Researcher: The target is a DUF6455 family protein from Marinobacterium, possibly just one domain of it: MMRVNPIEEVQIMSLMQFLENRMEMMSGMLAASGADLSRLPHSSFERQFRSATYRCLNCKSCEECQRWLNEGHQQEKVPGFCPNAELMNSVRD

The starting binder is a nanobody, numbered sequentially along its chain: QVQLVESGGGLVQAGGSLRLSCAASGFTGIVWRMEWYRQAPGKEREGVASIIVYGHGTRYADSVKGRFTISRDNAKNTVYLQMNSLKPEDTAVYYCNVKEFSIFSPSSNYWGQGTQVTVSA

Structure prediction before any mutation:
């Protein structure tokens, strides 16, 4: 049974696109830095992943992040503008 | 509706290979983690391999490292388990597990129905 009107459906789809974009940026930072989230303790992994996701969703440095990713960095420390820098750098090779 | 479709199980001789697939569909959130588990008769279900969709991370049980490889298709929500150098000890029902994240609800956990892998000596 549908209770969502067309305007609300578009707004929900926009929020999901926003989430996907932020997850792709987070994934890009992990890839560029060589960070490996599987090194996080098993007992706290889901909590830490959720926290990292929320930090990225609330991040105010998206333009700087996109620029850094576009510059083709590889195997470099995550820069300080990233709210996940400490976490990601802690699990780098 | 969330659907997990597993395939690729069967009977194989020791030293052989199989490739398991799990196609996931019907999610309204973000699939962020895909895993394989197995359960042999009379034993507890154990984790075999795990992959994080957003990020760089795979994890393997010690008993399968170097023989099994988890991967996924970027264009599809499909996870694979390539099983090489199979041993009779790998005989089990293999289960796909998928984790979903949504900003509207807590993470959800979905299980496939399992596919039998039998490795004969």
């Amino acid at each position: 049974m549908m209770r969502v009107n067309p305007i609300e459906e578009v707004q929900i789809m926009s929020l999901m696109q926003f989430l996907e974009n932020r997850m792709e940026m987070m994934s890009g930072m992990l890839a560029a830095s060589g960070a490996d989230l599987s090194r996080l303790p098993h007992s706290s992994f889901e909590r830490q992943f959720r926290s990292a996701t929320y930090r990225c969703l609330n991040c105010k440095s998206c333009e700087e992040c996109q620029r850094w990713l576009n510059e083709g960095h590889q195997q470099e420390k995550v820069p300080g503008f990233c709210p996940n820098a400490e976490l990601m750098n802690s699990v780098r090779d | 509706q969330v659907q997990l479709v597993e395939s690729g199980g069967g009977l194989v001789q020791a030293g052989g290979s199989l490739r398991l697939s799990c196609a996931a569909s019907g999610f309204t959130g973000i699939v962020w983690r895909m895993e394989w588990y197995r359960q042999a008769p009379g034993k507890e279900r154990e984790g075999v391999a795990s992959i994080i969709v957003y990020g760089h991370g795979t994890r393997y049980a010690d008993s399968v490292k170097g023989r099994f490889t988890i991967s996924r298709d970027n264009a599809k929500n499909t996870v694979y388990l390539q099983m090489n150098s199979l041993k009779p000890e790998d005989t089990a029902v293999y289960y796909c597990n998928v984790k979903e994240f949504s900003i509207f609800s807590p993470s959800s956990n979905y299980w496939g129905q399992g596919t039998q892998v039998t490795v004969s000596a």

How does it sit?

Modeller: It lies against a largely helical surface. In CDR1, Ile30 meets target Met16, Leu19 and Glu20, while Trp32 and Arg33 gather around target Phe45. CDR2 runs from target Met23 and Ser27 across to Leu37, Ser38 and His42. CDR3 covers target Leu15, Leu19, Thr53 and Tyr54 and hydrogen-bonds to Glu46. These structures, and every change in binding we discuss, are computed rather than measured.

Researcher: Binder Tyr54 rests on target Met23, Glu24 and Ser27, and Phe101 on target Leu19, Thr53 and Tyr54. Should I worry about Y54Q+F101Y?

Modeller: Yes, binding is predicted to worsen, and the variant has no reliable placement. Both mutations add polarity against partly greasy surfaces, so either could be responsible.

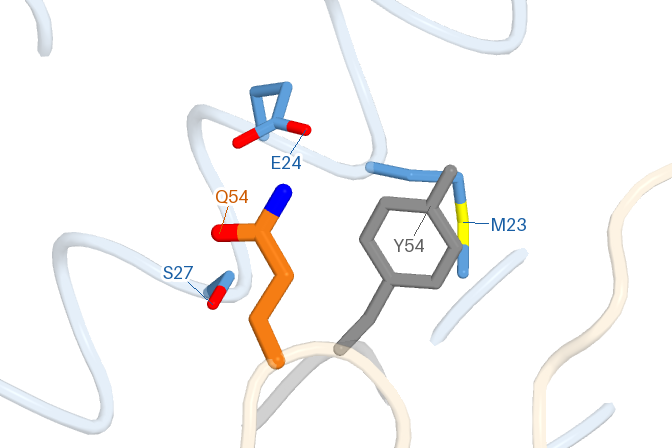
Y54Q laid onto the parent's pose near target Met23, Glu24 and Ser27, with the old side chain gray, the new one orange and target residues blue. Only one of the repeated predictions is pictured each time, with dashes for its possible hydrogen bonds; the text goes by what most predictions agree on, which may be fewer bonds.

Researcher: Binder Ile52 touches target Leu37 and Phe45. Where does I52V stand relative to the parent sequence, our best so far?

Modeller: About level in the predictions, so the parent stays. The shorter valine keeps target Phe45 but loses Leu37, apparently at little cost.

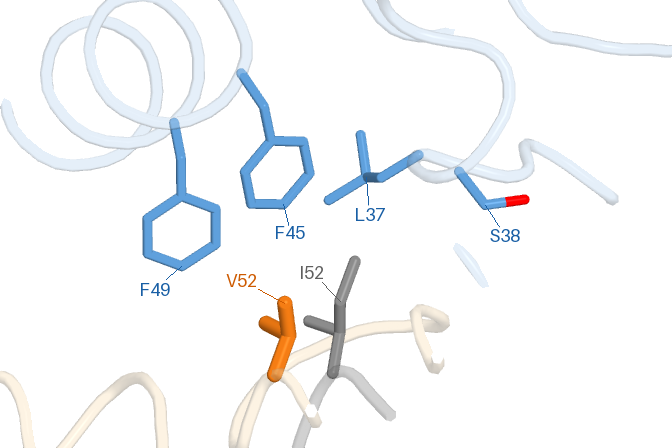
I52V with target Leu37, Ser38, Phe45 and Phe49.

Researcher: Might G29W+I52Y bind more poorly? It replaces that same isoleucine and Gly29, which only grazes target Met16.

Modeller: Yes, poorer binding is expected, with no dependable pose. Tryptophan may crowd CDR1, or tyrosine's hydroxyl may suit the nonpolar patch badly.

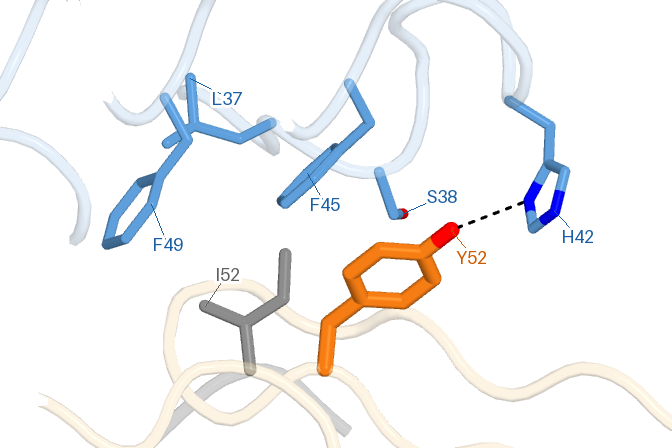
I52Y with target Leu37, His42, Phe45 and Phe49.

Researcher: Explain what Y54N+F104P does. Binder Tyr54 covers target Met23, and Phe104 leans on target Leu15.

Modeller: It impairs predicted binding and leaves the pose uncertain. Two aromatic rings disappear, and proline restricts the CDR3 backbone; any of that could contribute.

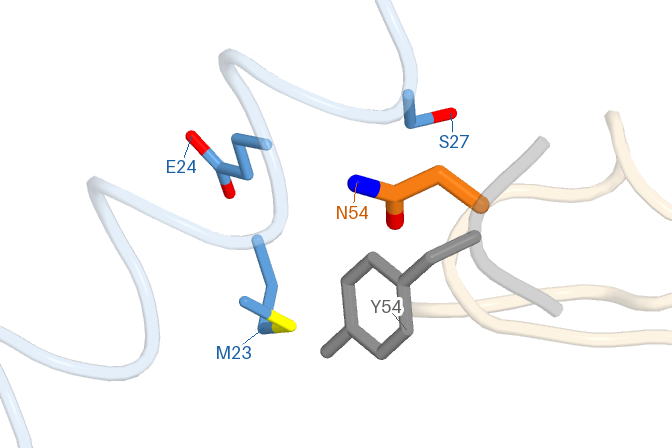
Y54N with target Met23, Glu24 and Ser27.

Researcher: Is T28N+I52L+S107K risky? Thr28 skims target Met16, Ile52 meets target Leu37 and Phe45, and Ser107 hydrogen-bonds to target Glu46.

Modeller: Yes, it should bind less well, and no convincing complex emerges. Lysine might pair with target Glu46 but be repelled by nearby Arg50, though the three mutations can't be separated.

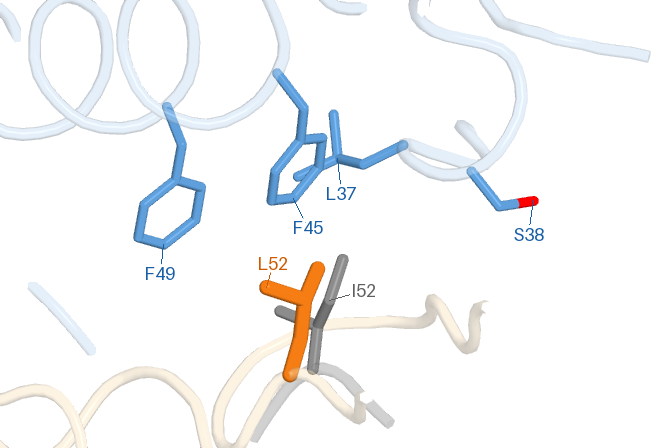
I52L with target Leu37, Ser38, Phe45 and Phe49.

Researcher: How does Y54N+I103R+F104I compare? Binder Tyr54 lies on target Met23, Ile103 brushes target Leu15 and Leu57, and Phe104 contacts that Leu15.

Modeller: It is predicted to trail the parent, without a trustworthy pose. Arginine brings charge toward two leucines, a plausible penalty, but both aromatic rings are also gone.

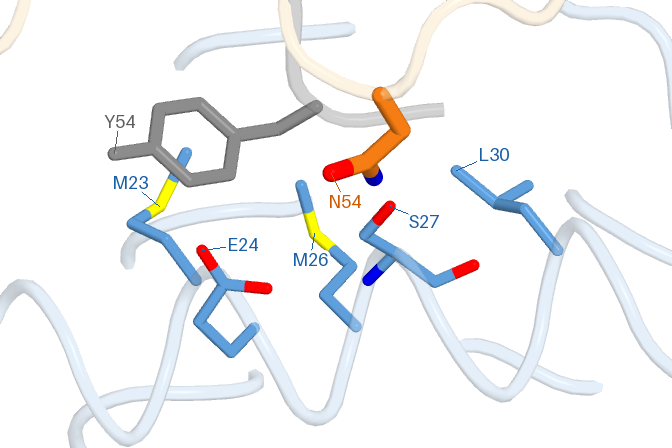
Y54N laid onto the parent's pose near target Met23, Glu24 and Ser27.

Researcher: Could G29P+G55L+I103D bind more weakly? Gly29 and Ile103 make only glancing contact, while Gly55's backbone hydrogen-bonds to target Ser27.

Modeller: Yes, weaker binding is expected, and its placement is unresolved. Aspartate beside the target's leucines may be costly, as may replacing flexible glycines.

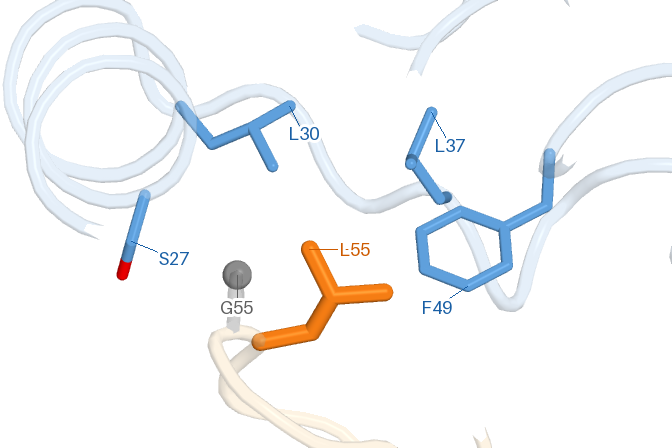
G55L with target Ser27, Leu30, Leu37 and Phe49.

Researcher: What does G55Q alone do, given that glycine's bond to target Ser27?

Modeller: It leaves predicted binding about unchanged and isn't kept. Glutamine hydrogen-bonds to target Asp36 and touches Leu37, while binder Tyr54 takes over the backbone bond to Ser27. Some packing on target Glu20, Glu24 and Ser27 goes, so gains and losses seem to cancel.

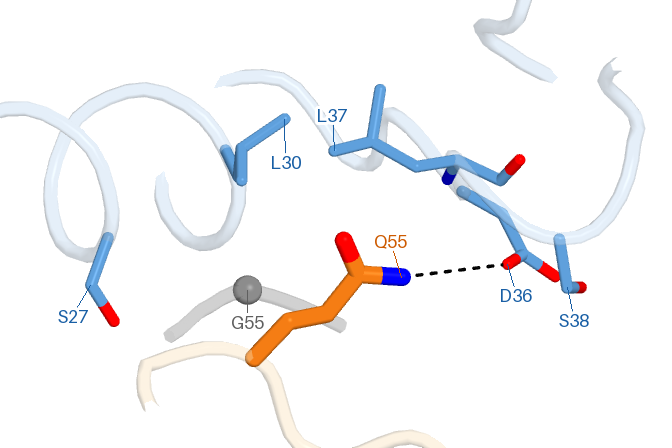
G55Q with target Ser27, Asp36 and Leu37.

Researcher: I'm worried about G55L+F101L+S107G. Gly55 bonds to target Ser27, Phe101 covers target Leu19, Thr53 and Tyr54, and Ser107 bonds to target Glu46. Should I be?

Modeller: Yes, predicted binding drops and the pose is unclear. Leucine offers less surface than phenylalanine, and glycine lacks serine's hydroxyl, but no single cause is established.

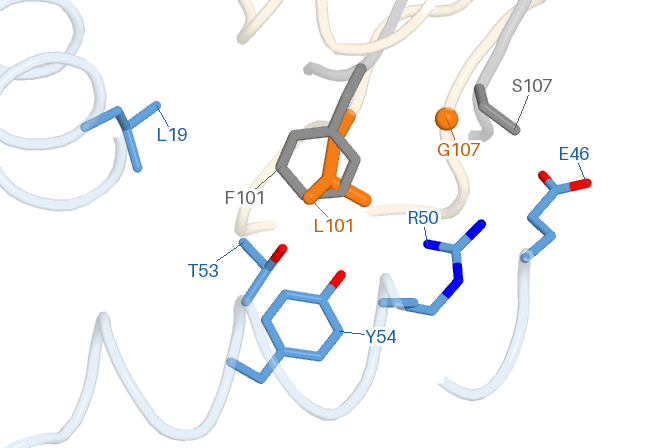
F101L and S107G with target Leu19, Glu46, Arg50, Thr53 and Tyr54.

Researcher: Where does G29R+Y54E stand? Gly29 is at the fringe by target Met16, and binder Tyr54 touches target Met23, Glu24 and Ser27.

Modeller: Behind the parent, as modelled, with no settled pose. The new glutamate could repel target Glu24, though the arginine may contribute too.

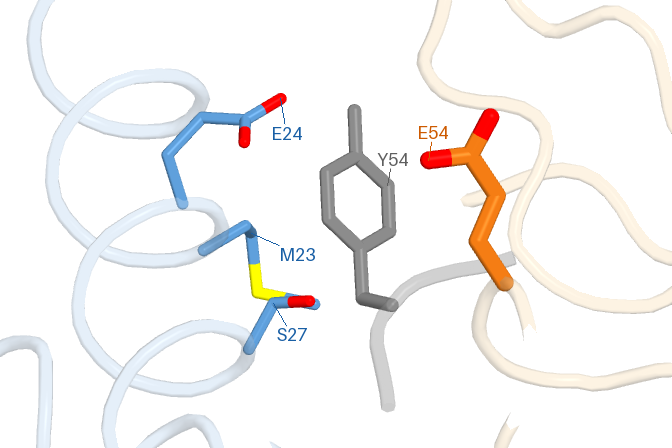
Y54E laid onto the parent's pose near target Met23, Glu24 and Ser27.

Researcher: Might I52F+I103L bind more poorly? Ile52 sits on target Leu37 and Phe45, and Ile103 hardly reaches target Leu15 and Leu57.

Modeller: No, it should bind better, and it becomes the parent sequence. Phe52 meets target Ser38 and Phe45. Leu103 settles against target Leu15, Tyr54 and Leu57, with a backbone hydrogen bond to that tyrosine. Binder Phe101 gains target Arg50, while binder Tyr54 loses Glu24. Fuller hydrophobic packing probably helps, though the credit can't be divided here.

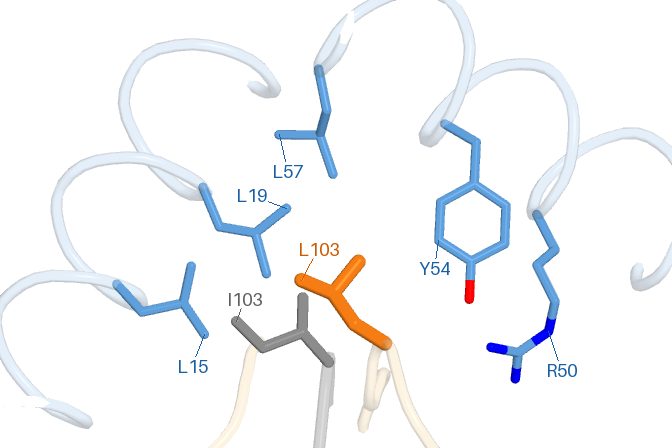
I103L with target Leu15, Tyr54 and Leu57.

Researcher: Explain the effect of S102H. That CDR3 serine has only faint contact with target Arg50.

Modeller: It enhances predicted binding and is carried forward. His102 hydrogen-bonds to Arg50 through the backbone, and binder Phe52 picks up target Leu37. Binder Arg59 loses its bond to target His42, and Phe104 leaves target Leu15. The contacts show no direct role for the histidine ring, so it may work through loop shape.

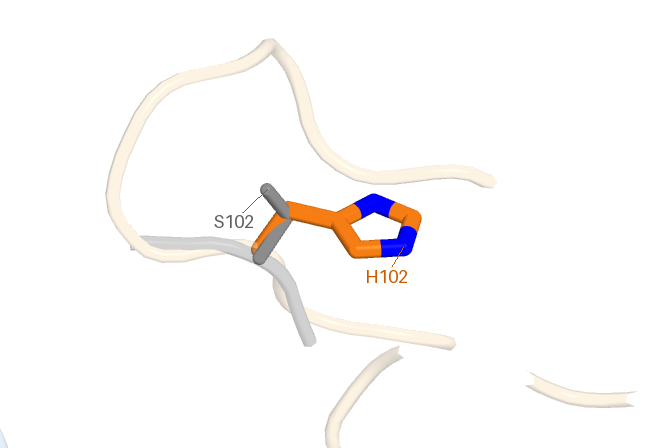
S102H, with no target residue close enough to be drawn.

Researcher: Could G29D+S107D wreck binding? Gly29 now has no steady contact, and Ser107 hydrogen-bonds to target Glu46 and Arg50.

Modeller: No, it seems to leave predicted binding alone, so the parent stays. Asp29 touches target Met16, and binder Ile30 gains contacts while Leu103 loses target Leu57. Asp107 forms a salt bridge with Arg50 but sits against the like-charged Glu46, so attraction and repulsion may offset each other.

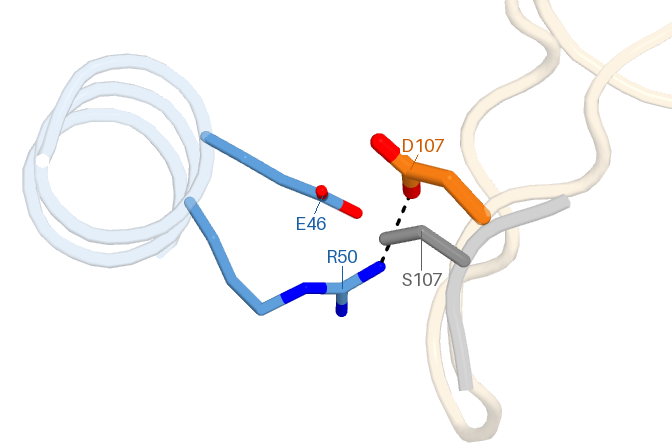
S107D with target Glu46 and Arg50.

Researcher: Where does F52Q+F101D+S107V fall? Phe52 covers target Leu37, Ser38 and Phe45; Phe101 covers target Phe49, Arg50, Thr53 and Tyr54; Ser107 bonds to target Glu46 and Arg50.

Modeller: Far behind in the predictions, with no credible pose. Polar groups replace two packed rings and valine removes a hydroxyl, probably mismatching several sites at once.

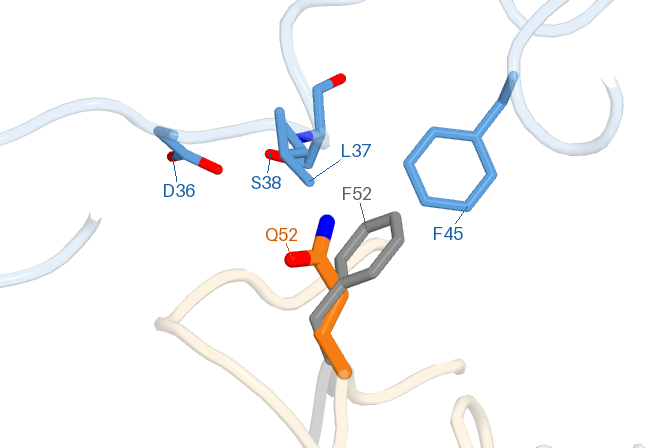
F52Q with target Leu37, Ser38 and Phe45.

Researcher: Might Y54I bind more poorly? The binder's tyrosine now rests on target Met23, Ser27 and Phe49.

Modeller: Yes, much poorer binding is expected. Isoleucine touches the same residues, but binder Trp32, Arg33 and Phe52 lose target Glu46, Phe45 and Leu37, respectively. The loops may sit differently in this background; the local contacts don't explain so large a drop.

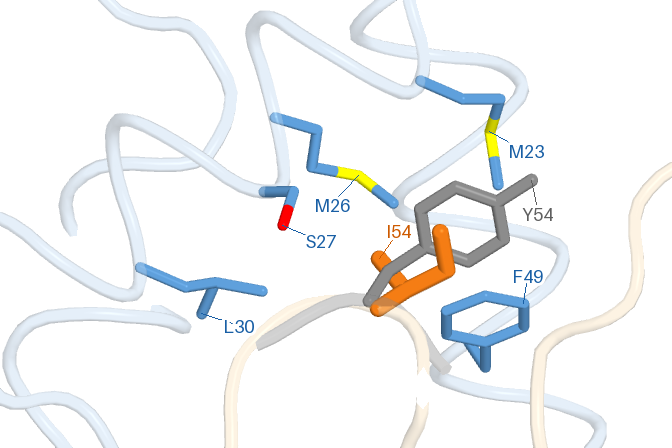
Y54I with target Met23, Ser27 and Phe49.

Researcher: What does I30W do? In this parent, Ile30 lies against target Met23.

Modeller: It impairs predicted binding. Tryptophan reaches target Leu19 and hydrogen-bonds to Glu20, but binder Trp32 loses target Glu46 and Arg33 loses Phe45. The bulky ring may displace the rest of CDR1.

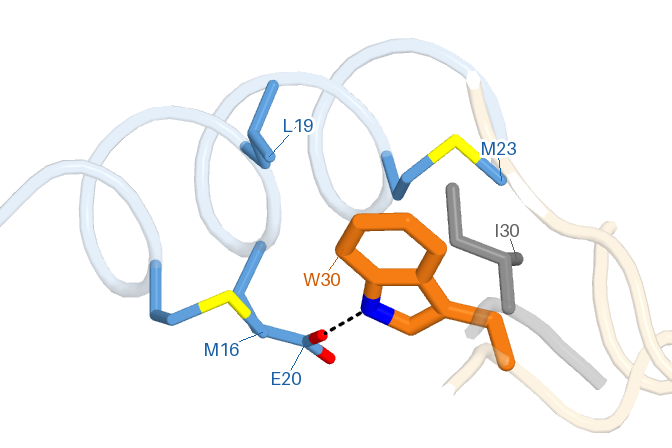
I30W with target Met16, Leu19, Glu20 and Met23.

Researcher: Should Y54I+K99A+S107D worry me? Binder Tyr54 touches target Met23, Ser27 and Phe49, Lys99 has no steady target contact, and Ser107 bonds to target Glu46 and Arg50.

Modeller: No, it is predicted to bind far better and becomes the parent. Ile54 keeps tyrosine's partners, Asp107 bridges to Arg50 while still close to Glu46, and Ala99 stays off the target. Binder Glu35 gains a hydrogen bond to target His42, and Phe101 reaches target Met23, though Leu103 loses Leu57.

Y54I alone was modelled as very damaging, and S107D as neutral alongside G29D, so context matters. Removing the lysine may let the loops settle differently, but K99A is never tested alone.

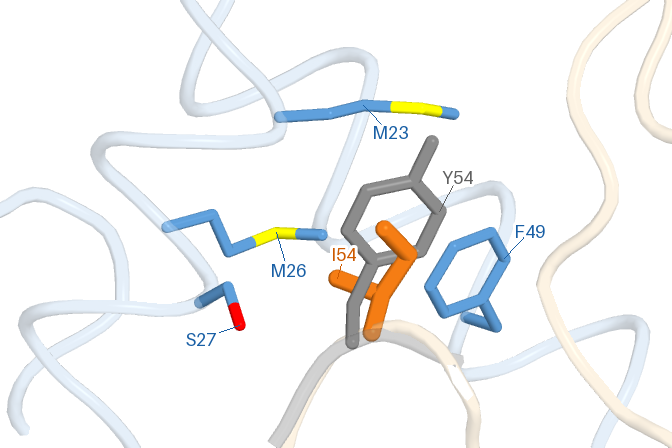
Y54I with target Met23, Met26, Ser27 and Phe49.

Researcher: How does G29I+F101Q+D107N compare? Gly29 grazes target Met16, Phe101 spans target Leu19, Met23, Phe49, Arg50 and Thr53, and Asp107 pairs with Arg50 beside target Glu46.

Modeller: Its predicted binding is far worse, and it can't be placed reliably. Losing a central ring and a salt bridge together is a likely explanation, though G29I could contribute.

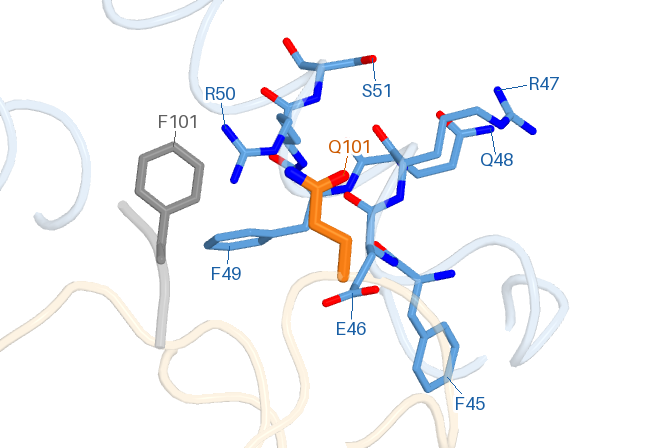
F101Q laid onto the parent's pose near target Phe45, Glu46, Phe49 and Arg50.

Researcher: Might L103I, restoring the original residue, bind more poorly? Leu103 sits against target Leu15 and Tyr54.

Modeller: Yes, poorer binding is expected, so leucine stays. Isoleucine touches target Leu15 and Leu57 and makes a backbone bond to target Tyr54, but no longer packs against that ring. Binder Phe101 also loses target Met23, and Asp107 its packing against Glu46. Branching close to the backbone probably fits this loop less well.

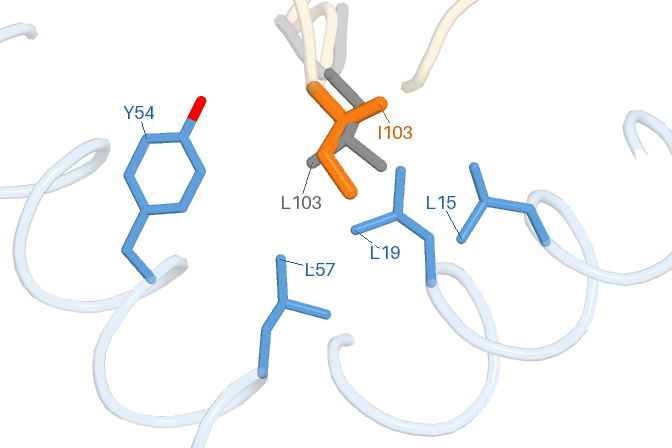
L103I with target Leu15, Leu19, Tyr54 and Leu57.

Researcher: Which design is best overall?

Modeller: The one carrying I52F+Y54I+K99A+S102H+I103L+S107D, which has a confidently modelled interface and is predicted to bind far better than the start: QVQLVESGGGLVQAGGSLRLSCAASGFTGIVWRMEWYRQAPGKEREGVASIFVIGHGTRYADSVKGRFTISRDNAKNTVYLQMNSLKPEDTAVYYCNVAEFHLFSPDSNYWGQGTQVTVSA

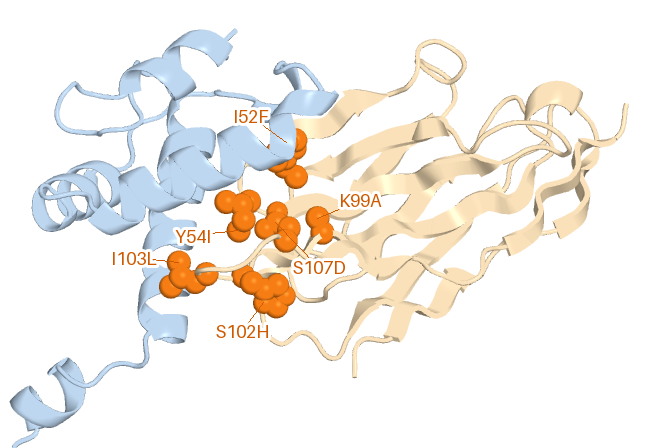
The final complex, with the target pale blue, the binder pale orange and side chains that differ from the start as orange spheres.

Researcher: What does this target want from a binder?

Modeller: The predictions favor a broad hydrophobic face. Binder Phe101 sits centrally among target Leu19, Met23 and Phe49; every variant replacing it fares worse, though always with other mutations present. Binder Trp32, Arg33 and Phe52 surround target Phe45, and Ile30 covers the helix around target Leu19. Position 103 prefers leucine to isoleucine beside target Leu15 and Tyr54. Position 54 takes tyrosine or isoleucine depending on context, with isoleucine favored only alongside Ala99 and Asp107.

Around that face, the predictions favor His102 and a polar rim: binder Glu35 bonds to target His42, Asp107 pairs with target Arg50, and backbone hydrogen bonds hold target Ser27, Ser38 and Arg50.

They argue against tryptophan at binder position 30 and, less directly since those mutations come in groups, against small polar or charged side chains at 52, 54, 101 and 103. Above all, they disfavor gaining a local contact at the expense of the packing around it.